Edits to a minibinder against a Lachnospiraceae CdiI protein

The target is a CdiI immunity protein domain-containing protein from Lachnospiraceae.

Target sequence, possibly a single domain: MNRFEIVKKYIDEYDYYDLLACGAPNDEFDSYSRKFANTITEKDSIEDIARLISETIDKAFAEEIKPEKFLETAKLIRKELYGDSE

Starting binder sequence: NELQEAIKIISEKTGHPEEQVKVVVYQGLKEGKSPELAIKVVLIALGLEPVSVSPEEVELIKKEHKALEKFKNSGLLLVNEVYNGLEKYLKSQ

Modelled complex:
């Protein structure tokens, strides 16, 4: 899978507000996932990635969301992109 | 399509992001509403249009009002407005 496809998998699995589960189009979150795939680097910590996700969703939904909500998603993304080191 | 266009119009009329409108509309679809009724629910709640609904449709509105309760503590202002507007509507029935 390419970088976009890896990020999309985990962002769609999170499915913020269950939009996809409720029938939103498959590409509902793709603009965000493309941004994340183009922005994340190997230097980003799990916390940095979680913050990127929360800030992006915050802007899109006009809602303040704590990065902690996205730590597991960020961990999975980083692990598959870079083979997370412990 | 007609649903996405209605979502856009509501977003423009209310000043809320389309993503917040989608939360309410898609929750309605999950509860078994037609696309038309899912949009009517938002219009009723926000007082944007006078709309008539059947007794069966009132029951679906009650289900959505309850389902939106889980989101009322979020920062989604539109969801809170719809929740409160539906509460007022249902009390008037």
């Amino acid at each position: 899978m390419n970088r976009f496809e890896i990020v999309k998998k985990y962002i769609d699995e999170y499915d913020y507000y269950d939009l996809l589960a409720c029938g939103a189009p498959n590409d509902e979150f793709d603009s965000y996932s493309r941004k994340f795939a183009n922005t994340i680097t190997e230097k980003d910590s799990i916390e940095d990635i979680a913050r990127l996700i929360s800030e992006t969703i915050d802007k899109a939904f006009a809602e303040e969301i704590k990065p902690e909500k996205f730590l597991e998603t960020a961990k999975l993304i980083r692990k598959e992109l870079y083979g997370d080191s412990e | 399509n007609e649903l996405q266009e209605a979502i856009k119009i509501i977003s423009e009329k209310t000043g809320h992001p389309e993503e917040q409108v989608k939360v309410v509309v898609y929750q309605g679809l999950k509860e078994g509403k037609s696309p038309e009724l899912a949009i009517k629910v938002v219009l009723i709640a926000l007082g944007l249009e006078p709309v008539s609904v059947s007794p069966e449709e009132v029951e679906l509105i009650k289900k959505e009002h309850k389902a939106l309760e889980k989101f009322k503590n979020s920062g989604l202002l539109l969801v809170n407005e719809v929740y409160n507007g539906l509460e007022k509507y249902l009390k008037s029935q």

All structures and binding changes are computer predictions, not laboratory measurements.

The first step applies p.Gln4Val, p.Gln27Ile and p.Phe71Met to the starting binder and is predicted to diminish binding. Originally, binder Phe71 rests against target Tyr17, binder Gln27 grazes target Cys22, and binder Gln4 makes no lasting contact. The variant cannot be placed reliably, so loss of the aromatic pairing is only a possible cause.

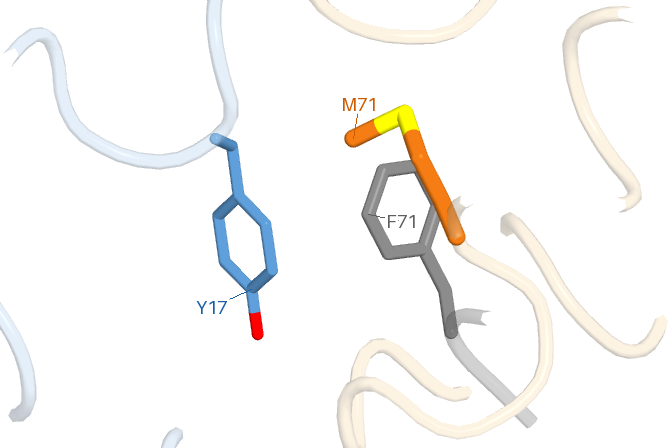
Binder edit p.Phe71Met is shown beside target Tyr17, with the old side chain gray, the new one orange and the target blue. In every panel, a dashed line is a polar contact in that particular model; the discussion ignores those that don't recur across predictions.

Step 2, p.Asn80His with p.Tyr89Phe, is predicted to boost binding. Both positions lie in binder helix 5 and neither engages the target steadily before or after, so contacts do not explain the gain. Both edits enter the working design.

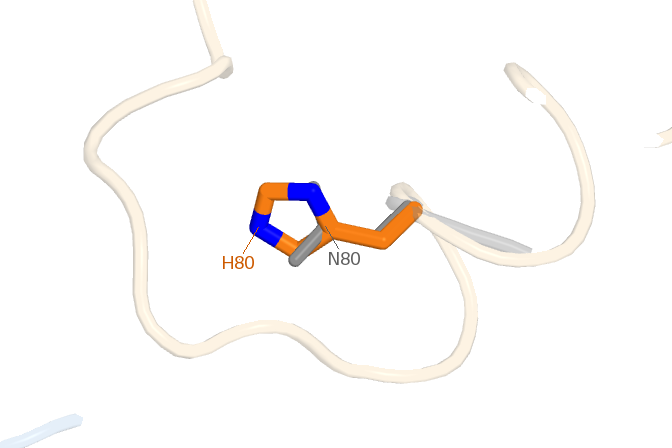
Binder edit p.Asn80His is shown with no target residue nearby.

Step 3 introduces p.Lys30Val and p.Leu76Tyr, which are predicted to diminish binding sharply. In the working design, binder Lys30 lies against target Cys22, and binder loop residue Leu76 nestles among target Tyr17, Phe61 and Glu63. A larger, hydroxyl-bearing ring may fit poorly there, although the variant's placement is uncertain.

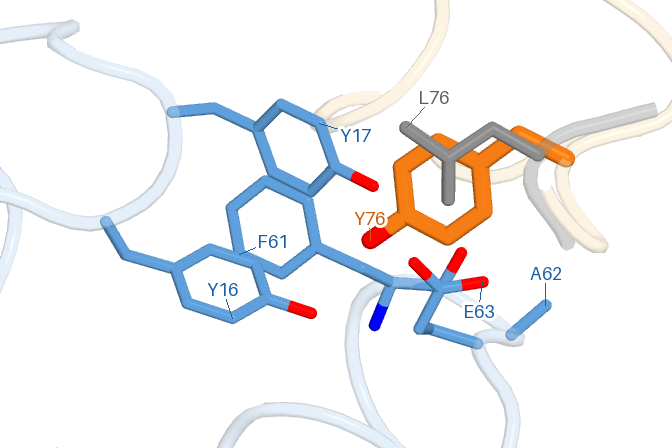
Binder p.Leu76Tyr is overlaid on the earlier pose near target Tyr17, Phe61 and Glu63.

In step 4, p.Glu19Ile and p.Gly75Met greatly diminish predicted binding. Binder Glu19 hydrogen-bonds to target Tyr32, and the backbone of binder Gly75 to target Glu63. Isoleucine removes a negative charge near target Glu28 but has no polar group for the Tyr32 bond, while methionine may restrict the binder loop. No dependable complex emerges to test either idea.

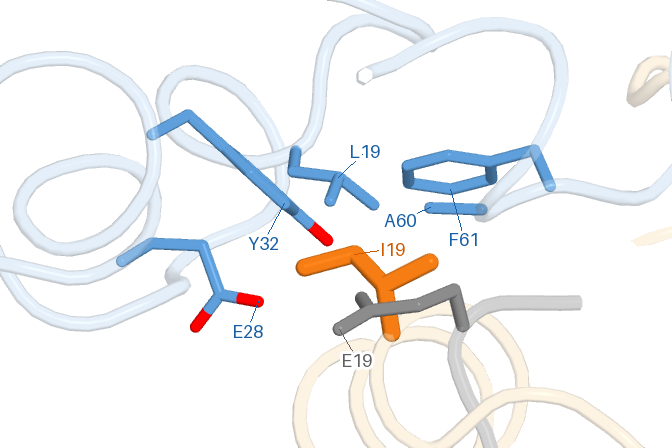
Binder p.Glu19Ile is shown with target Glu28, Tyr32 and Phe61.

Step 5 pairs p.Lys22Phe with p.Gly75Glu and is predicted to diminish binding strongly. Binder Lys22, in helix 2, forms a salt bridge with target Glu28 that phenylalanine cannot make. The new glutamate may also repel target Glu63, though the variant's contacts are unresolved.

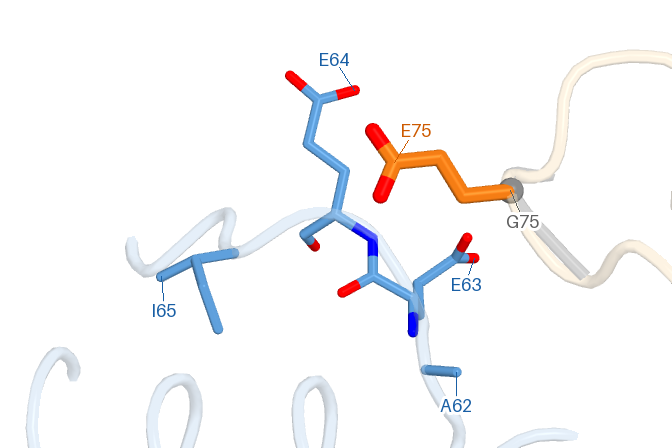
Binder p.Gly75Glu is overlaid on the earlier pose near target Glu63 and Glu64.

With p.Phe71Ile and p.Leu76Ile, step 6 is predicted to diminish binding substantially. Both original binder residues touch target Tyr17, and the variant has no trustworthy placement. Since isoleucine is also hydrophobic, side-chain shape probably matters around this ring.

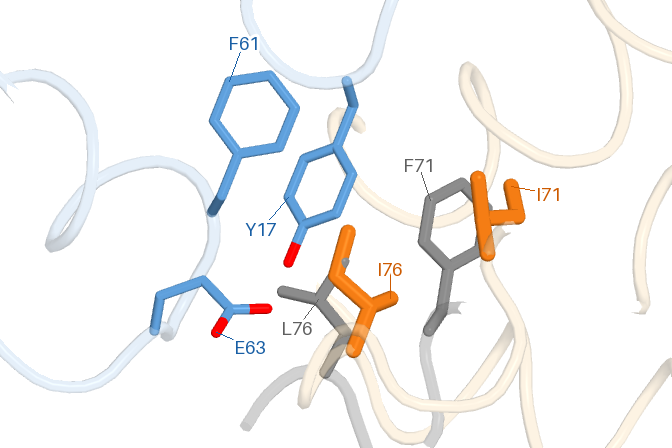
Binder p.Leu76Ile and p.Phe71Ile appear with target Tyr17, Phe61 and Glu63.

Step 7 combines p.Gln20Arg, p.Tyr26Phe and p.Leu76Tyr, and predicted binding diminishes steeply. Binder Gln20 hydrogen-bonds to the backbone of target Phe61, while binder Tyr26 covers target Cys22, Gly23 and Ala24. Without a reliable new complex, the longer arginine, the missing hydroxyl and the bulkier loop residue all remain possible causes.

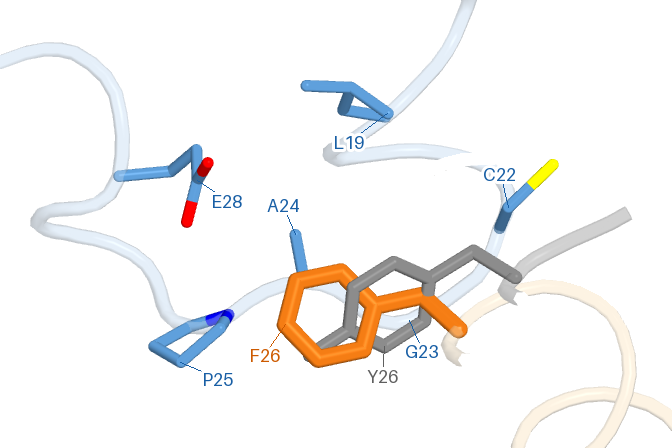
Binder p.Tyr26Phe is shown along target Cys22 to Pro25.

Together, p.Glu19Thr, p.Lys30Tyr and p.Leu76Phe in step 8 are predicted to diminish binding. Threonine may be too short to reach target Tyr32, and the new rings may crowd target Cys22 and Tyr17. The variant's position is again uncertain, and the working design remains that of step 2.

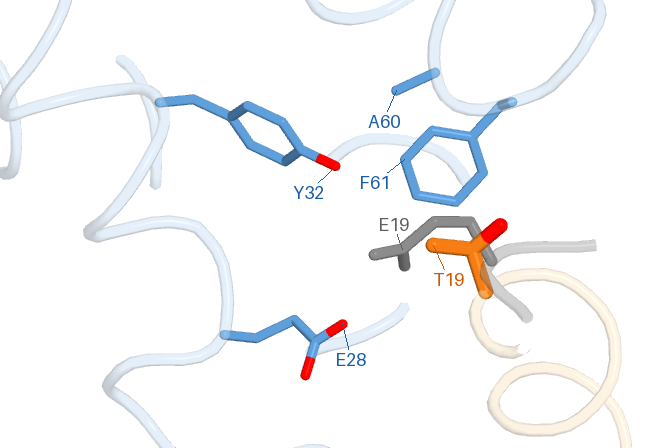
Binder p.Glu19Thr appears with target Glu28, Tyr32, Ala60 and Phe61.

Step 9 makes p.Lys33Leu, p.Leu43Tyr and p.Pro55Lys and is predicted to boost binding. These binder positions, in a loop, helix 3 and helix 4 respectively, have no persistent target contact in either form. An effect on the binder's own fold is conceivable, and all three edits are kept.

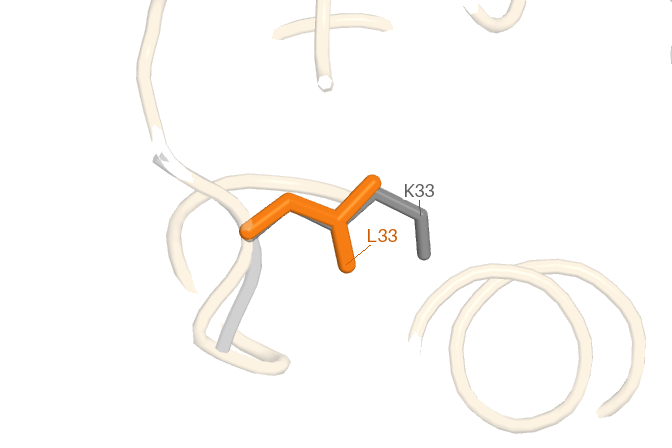
Binder p.Lys33Leu is shown with no target residue in range.

In step 10, p.Val23Ala and p.Leu29Arg are predicted to diminish binding severely. Binder Val23 sits against target Tyr17 and Phe61, whereas binder Leu29 only brushes target Cys22. Alanine may leave a gap beside the aromatic rings, but the variant is not placed well enough to show this.

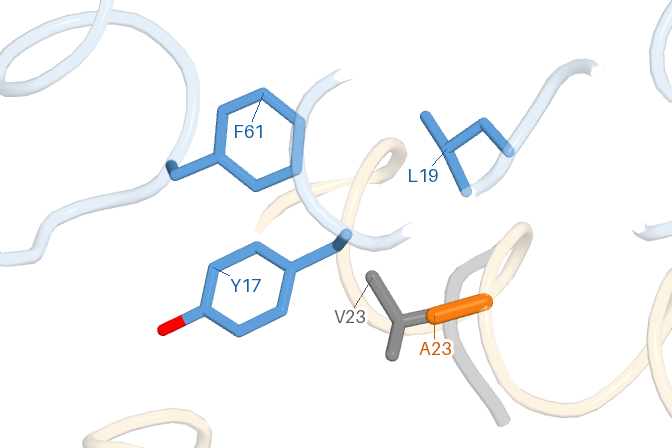
Binder p.Val23Ala is shown with target Tyr17, Leu19 and Phe61.

Step 11, p.Ile9Glu with p.Thr14Ile in binder helix 1, boosts predicted binding. Neither the old nor the new residues hold a contact with the target, leaving the gain unexplained. Both edits join the working design.

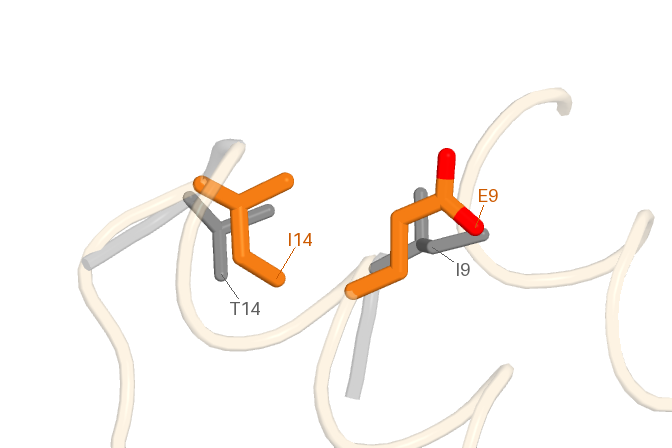
Binder p.Ile9Glu and p.Thr14Ile appear without nearby target residues.

Combining p.Val23Ala and p.Leu76Tyr in step 12 is predicted to diminish binding greatly. Binder Val23 and Leu76 share target Tyr17 and Phe61 as partners. Enlarging one apparently does not compensate for shrinking the other, and no credible bound arrangement results.

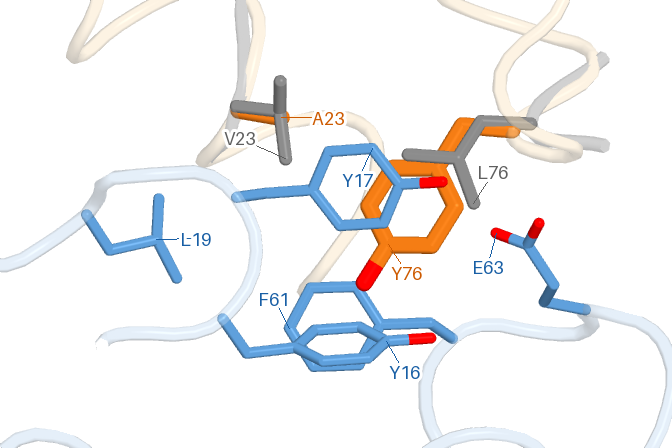
Binder p.Leu76Tyr and p.Val23Ala are overlaid on the earlier pose near target Tyr17 and Phe61.

Step 13 introduces p.Phe71Trp and p.Leu76Val, which are predicted to diminish binding. Binder Trp71 keeps target Tyr17 and also reaches Asp18, and binder Ser74 gains a hydrogen bond to that tyrosine. Binder Val76 still touches target Tyr17 and makes a backbone hydrogen bond to Glu63, but loses leucine's packing against target Phe61 and Glu63. That loss may outweigh the additions, and neither edit is kept.

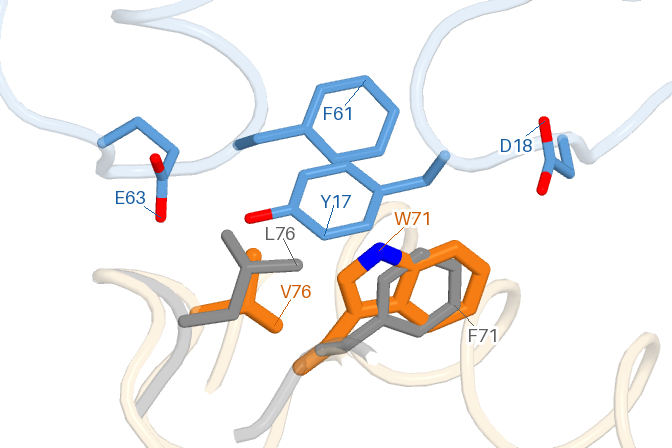
Binder p.Leu76Val and p.Phe71Trp are shown with target Tyr17, Asp18, Phe61 and Glu63.

In step 14, p.Pro17Tyr, p.Gln27Phe and p.Phe71Tyr sharply diminish predicted binding. Binder loop residue Pro17 meets target Ala62, binder Gln27 skims target Cys22, and binder Phe71 contacts target Tyr17. Added bulk or the loss of proline's rigidity may disturb the fit, but the new geometry is undetermined.

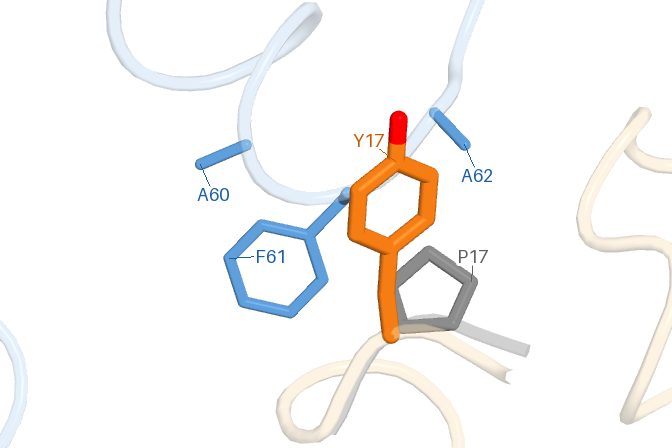
Binder p.Pro17Tyr appears with target Ala60, Phe61 and Ala62.

Step 15 pairs p.Gln4Glu with p.Phe71Trp and is predicted to boost binding. The larger ring of binder Trp71 extends the helix 4 contact from target Tyr17 to Asp18, binder Glu4 now grazes target Pro25, and binder Gly75 loses its backbone bond to target Glu63. The broader packing plausibly helps when binder Leu76 is retained, unlike in step 13, although neither edit is tested alone. Both are carried forward.

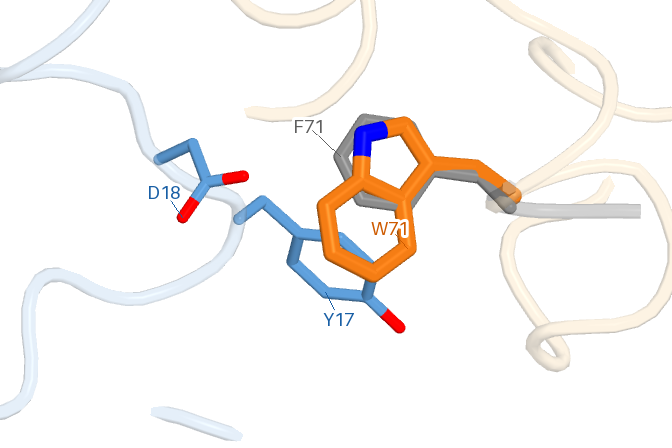
Binder p.Phe71Trp is shown with target Tyr17 and Asp18.

With p.Gln20Glu and p.Leu76Glu, step 16 is predicted to diminish binding strongly. Binder Glu20 touches target Phe61 and Ala62 but loses the backbone hydrogen bond, probably because it lacks glutamine's donor group. Binder Glu76 gives up target Phe61 and, despite a backbone hydrogen bond to target Glu63, brings a like charge close to it. Elsewhere, binder Val23 gains contact with target Phe61, and binder Glu19 loses target Ala60.

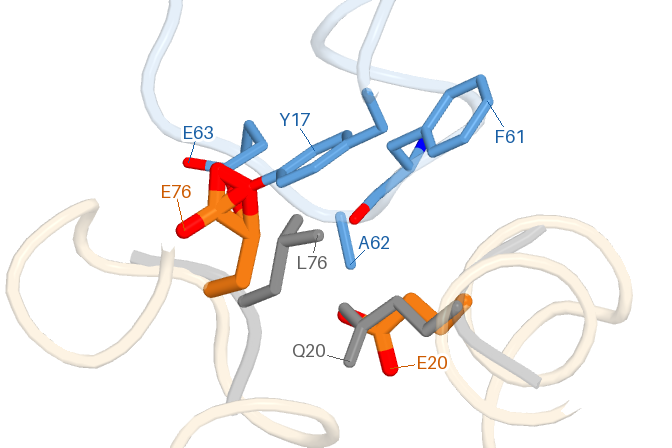
Binder p.Leu76Glu and p.Gln20Glu appear with target Tyr17, Phe61, Ala62 and Glu63.

Step 17, p.Lys22Asp with p.Leu76Tyr, greatly diminishes predicted binding. Aspartate replaces the salt-bridge partner of target Glu28 with a potentially repulsive charge, and tyrosine may again crowd target Tyr17 and Phe61. The variant has no reliable placement.

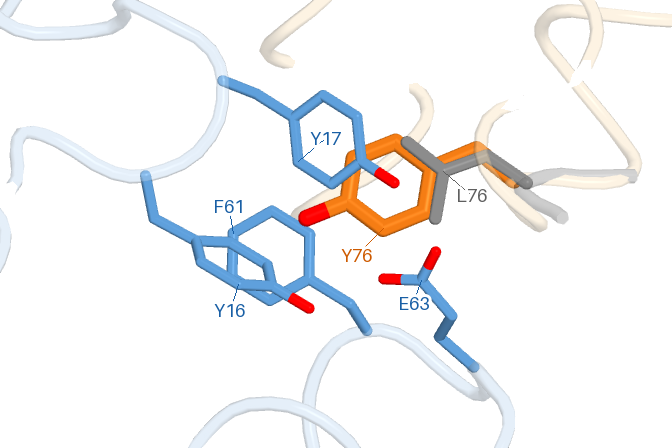
Binder p.Leu76Tyr is overlaid on the earlier pose beside target Tyr16, Tyr17, Phe61 and Glu63.

In step 18, p.Glu5Lys and p.Phe89Tyr leave predicted binding essentially unchanged. Neither binder position contacts the target consistently, before or after. The second edit reverses part of step 2, hinting that binder Phe89 is dispensable, but the working design stays as it is.

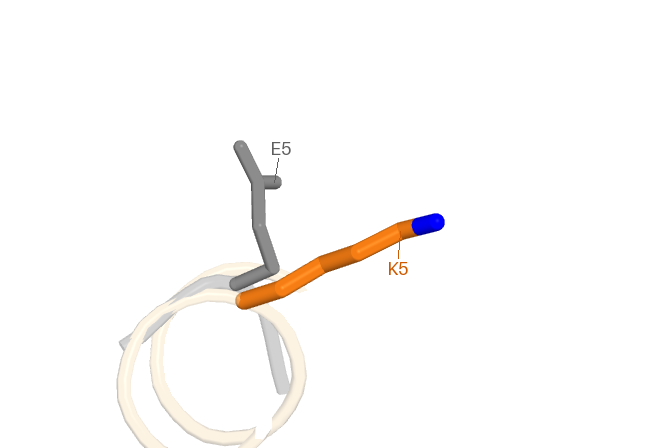
Binder p.Glu5Lys is shown with no target residue close by.

Step 19 makes p.Glu19Gln and p.Gln20His and is predicted to diminish binding. The new binder residues preserve the hydrogen bonds to target Tyr32 and the Phe61 backbone, respectively, but binder Pro17 loses contact with target Ala62. A small local shift is possible, though the contacts explain little.

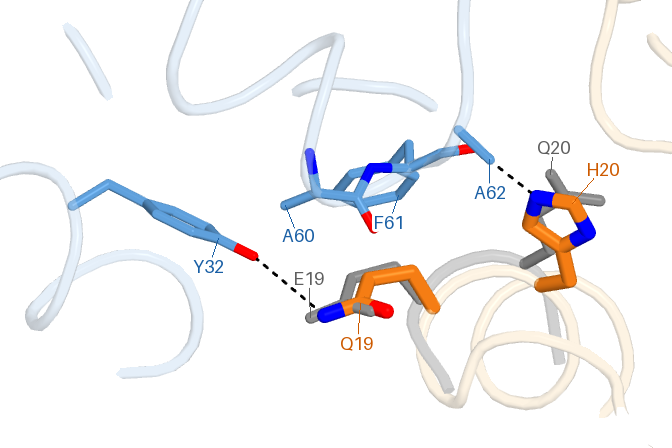
Binder p.Glu19Gln and p.Gln20His appear with target Tyr32, Ala60, Phe61 and Ala62.

The best design overall is that of step 15, which is predicted to bind far better than the start. It carries p.Gln4Glu, p.Ile9Glu, p.Thr14Ile, p.Lys33Leu, p.Leu43Tyr, p.Pro55Lys, p.Phe71Trp, p.Asn80His and p.Tyr89Phe.

Final binder sequence: NELEEAIKEISEKIGHPEEQVKVVVYQGLKEGLSPELAIKVVYIALGLEPVSVSKEEVELIKKEHKALEKWKNSGLLLVHEVYNGLEKFLKSQ

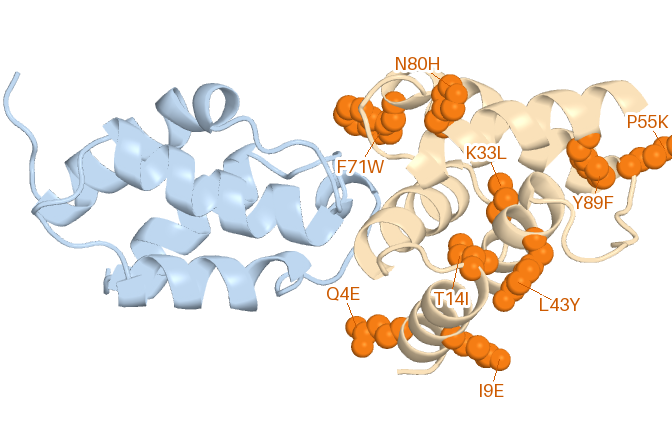
The final complex shows the target in pale blue and the binder in pale orange, with changed side chains as orange spheres.

The predictions favor a binder that fits closely around target Tyr17 and Phe61, with valine at binder position 23, leucine at 76 and a large aromatic residue, here tryptophan, at 71. Binder Tyr26 covers target Cys22 to Pro25, binder Lys30 adjoins that cysteine, and binder Pro17 meets target Ala62. The target's acidic Glu28 and Asp18 pair with binder Lys22 and Lys70, while binder Glu19, Gln20 and Ser74 hydrogen-bond to target Tyr32, the Phe61 backbone and Tyr17, respectively.

The predictions disfavor aromatic, beta-branched or acidic residues at binder position 76, a smaller side chain at 23, loss of the positive charge at 22, and the replacements tried at 19, 20 and 75. These preferences are inferred from combined edits, so none is established alone. Most favored edits lie outside the contact surface, which suggests preserving this interface while varying the scaffold behind it.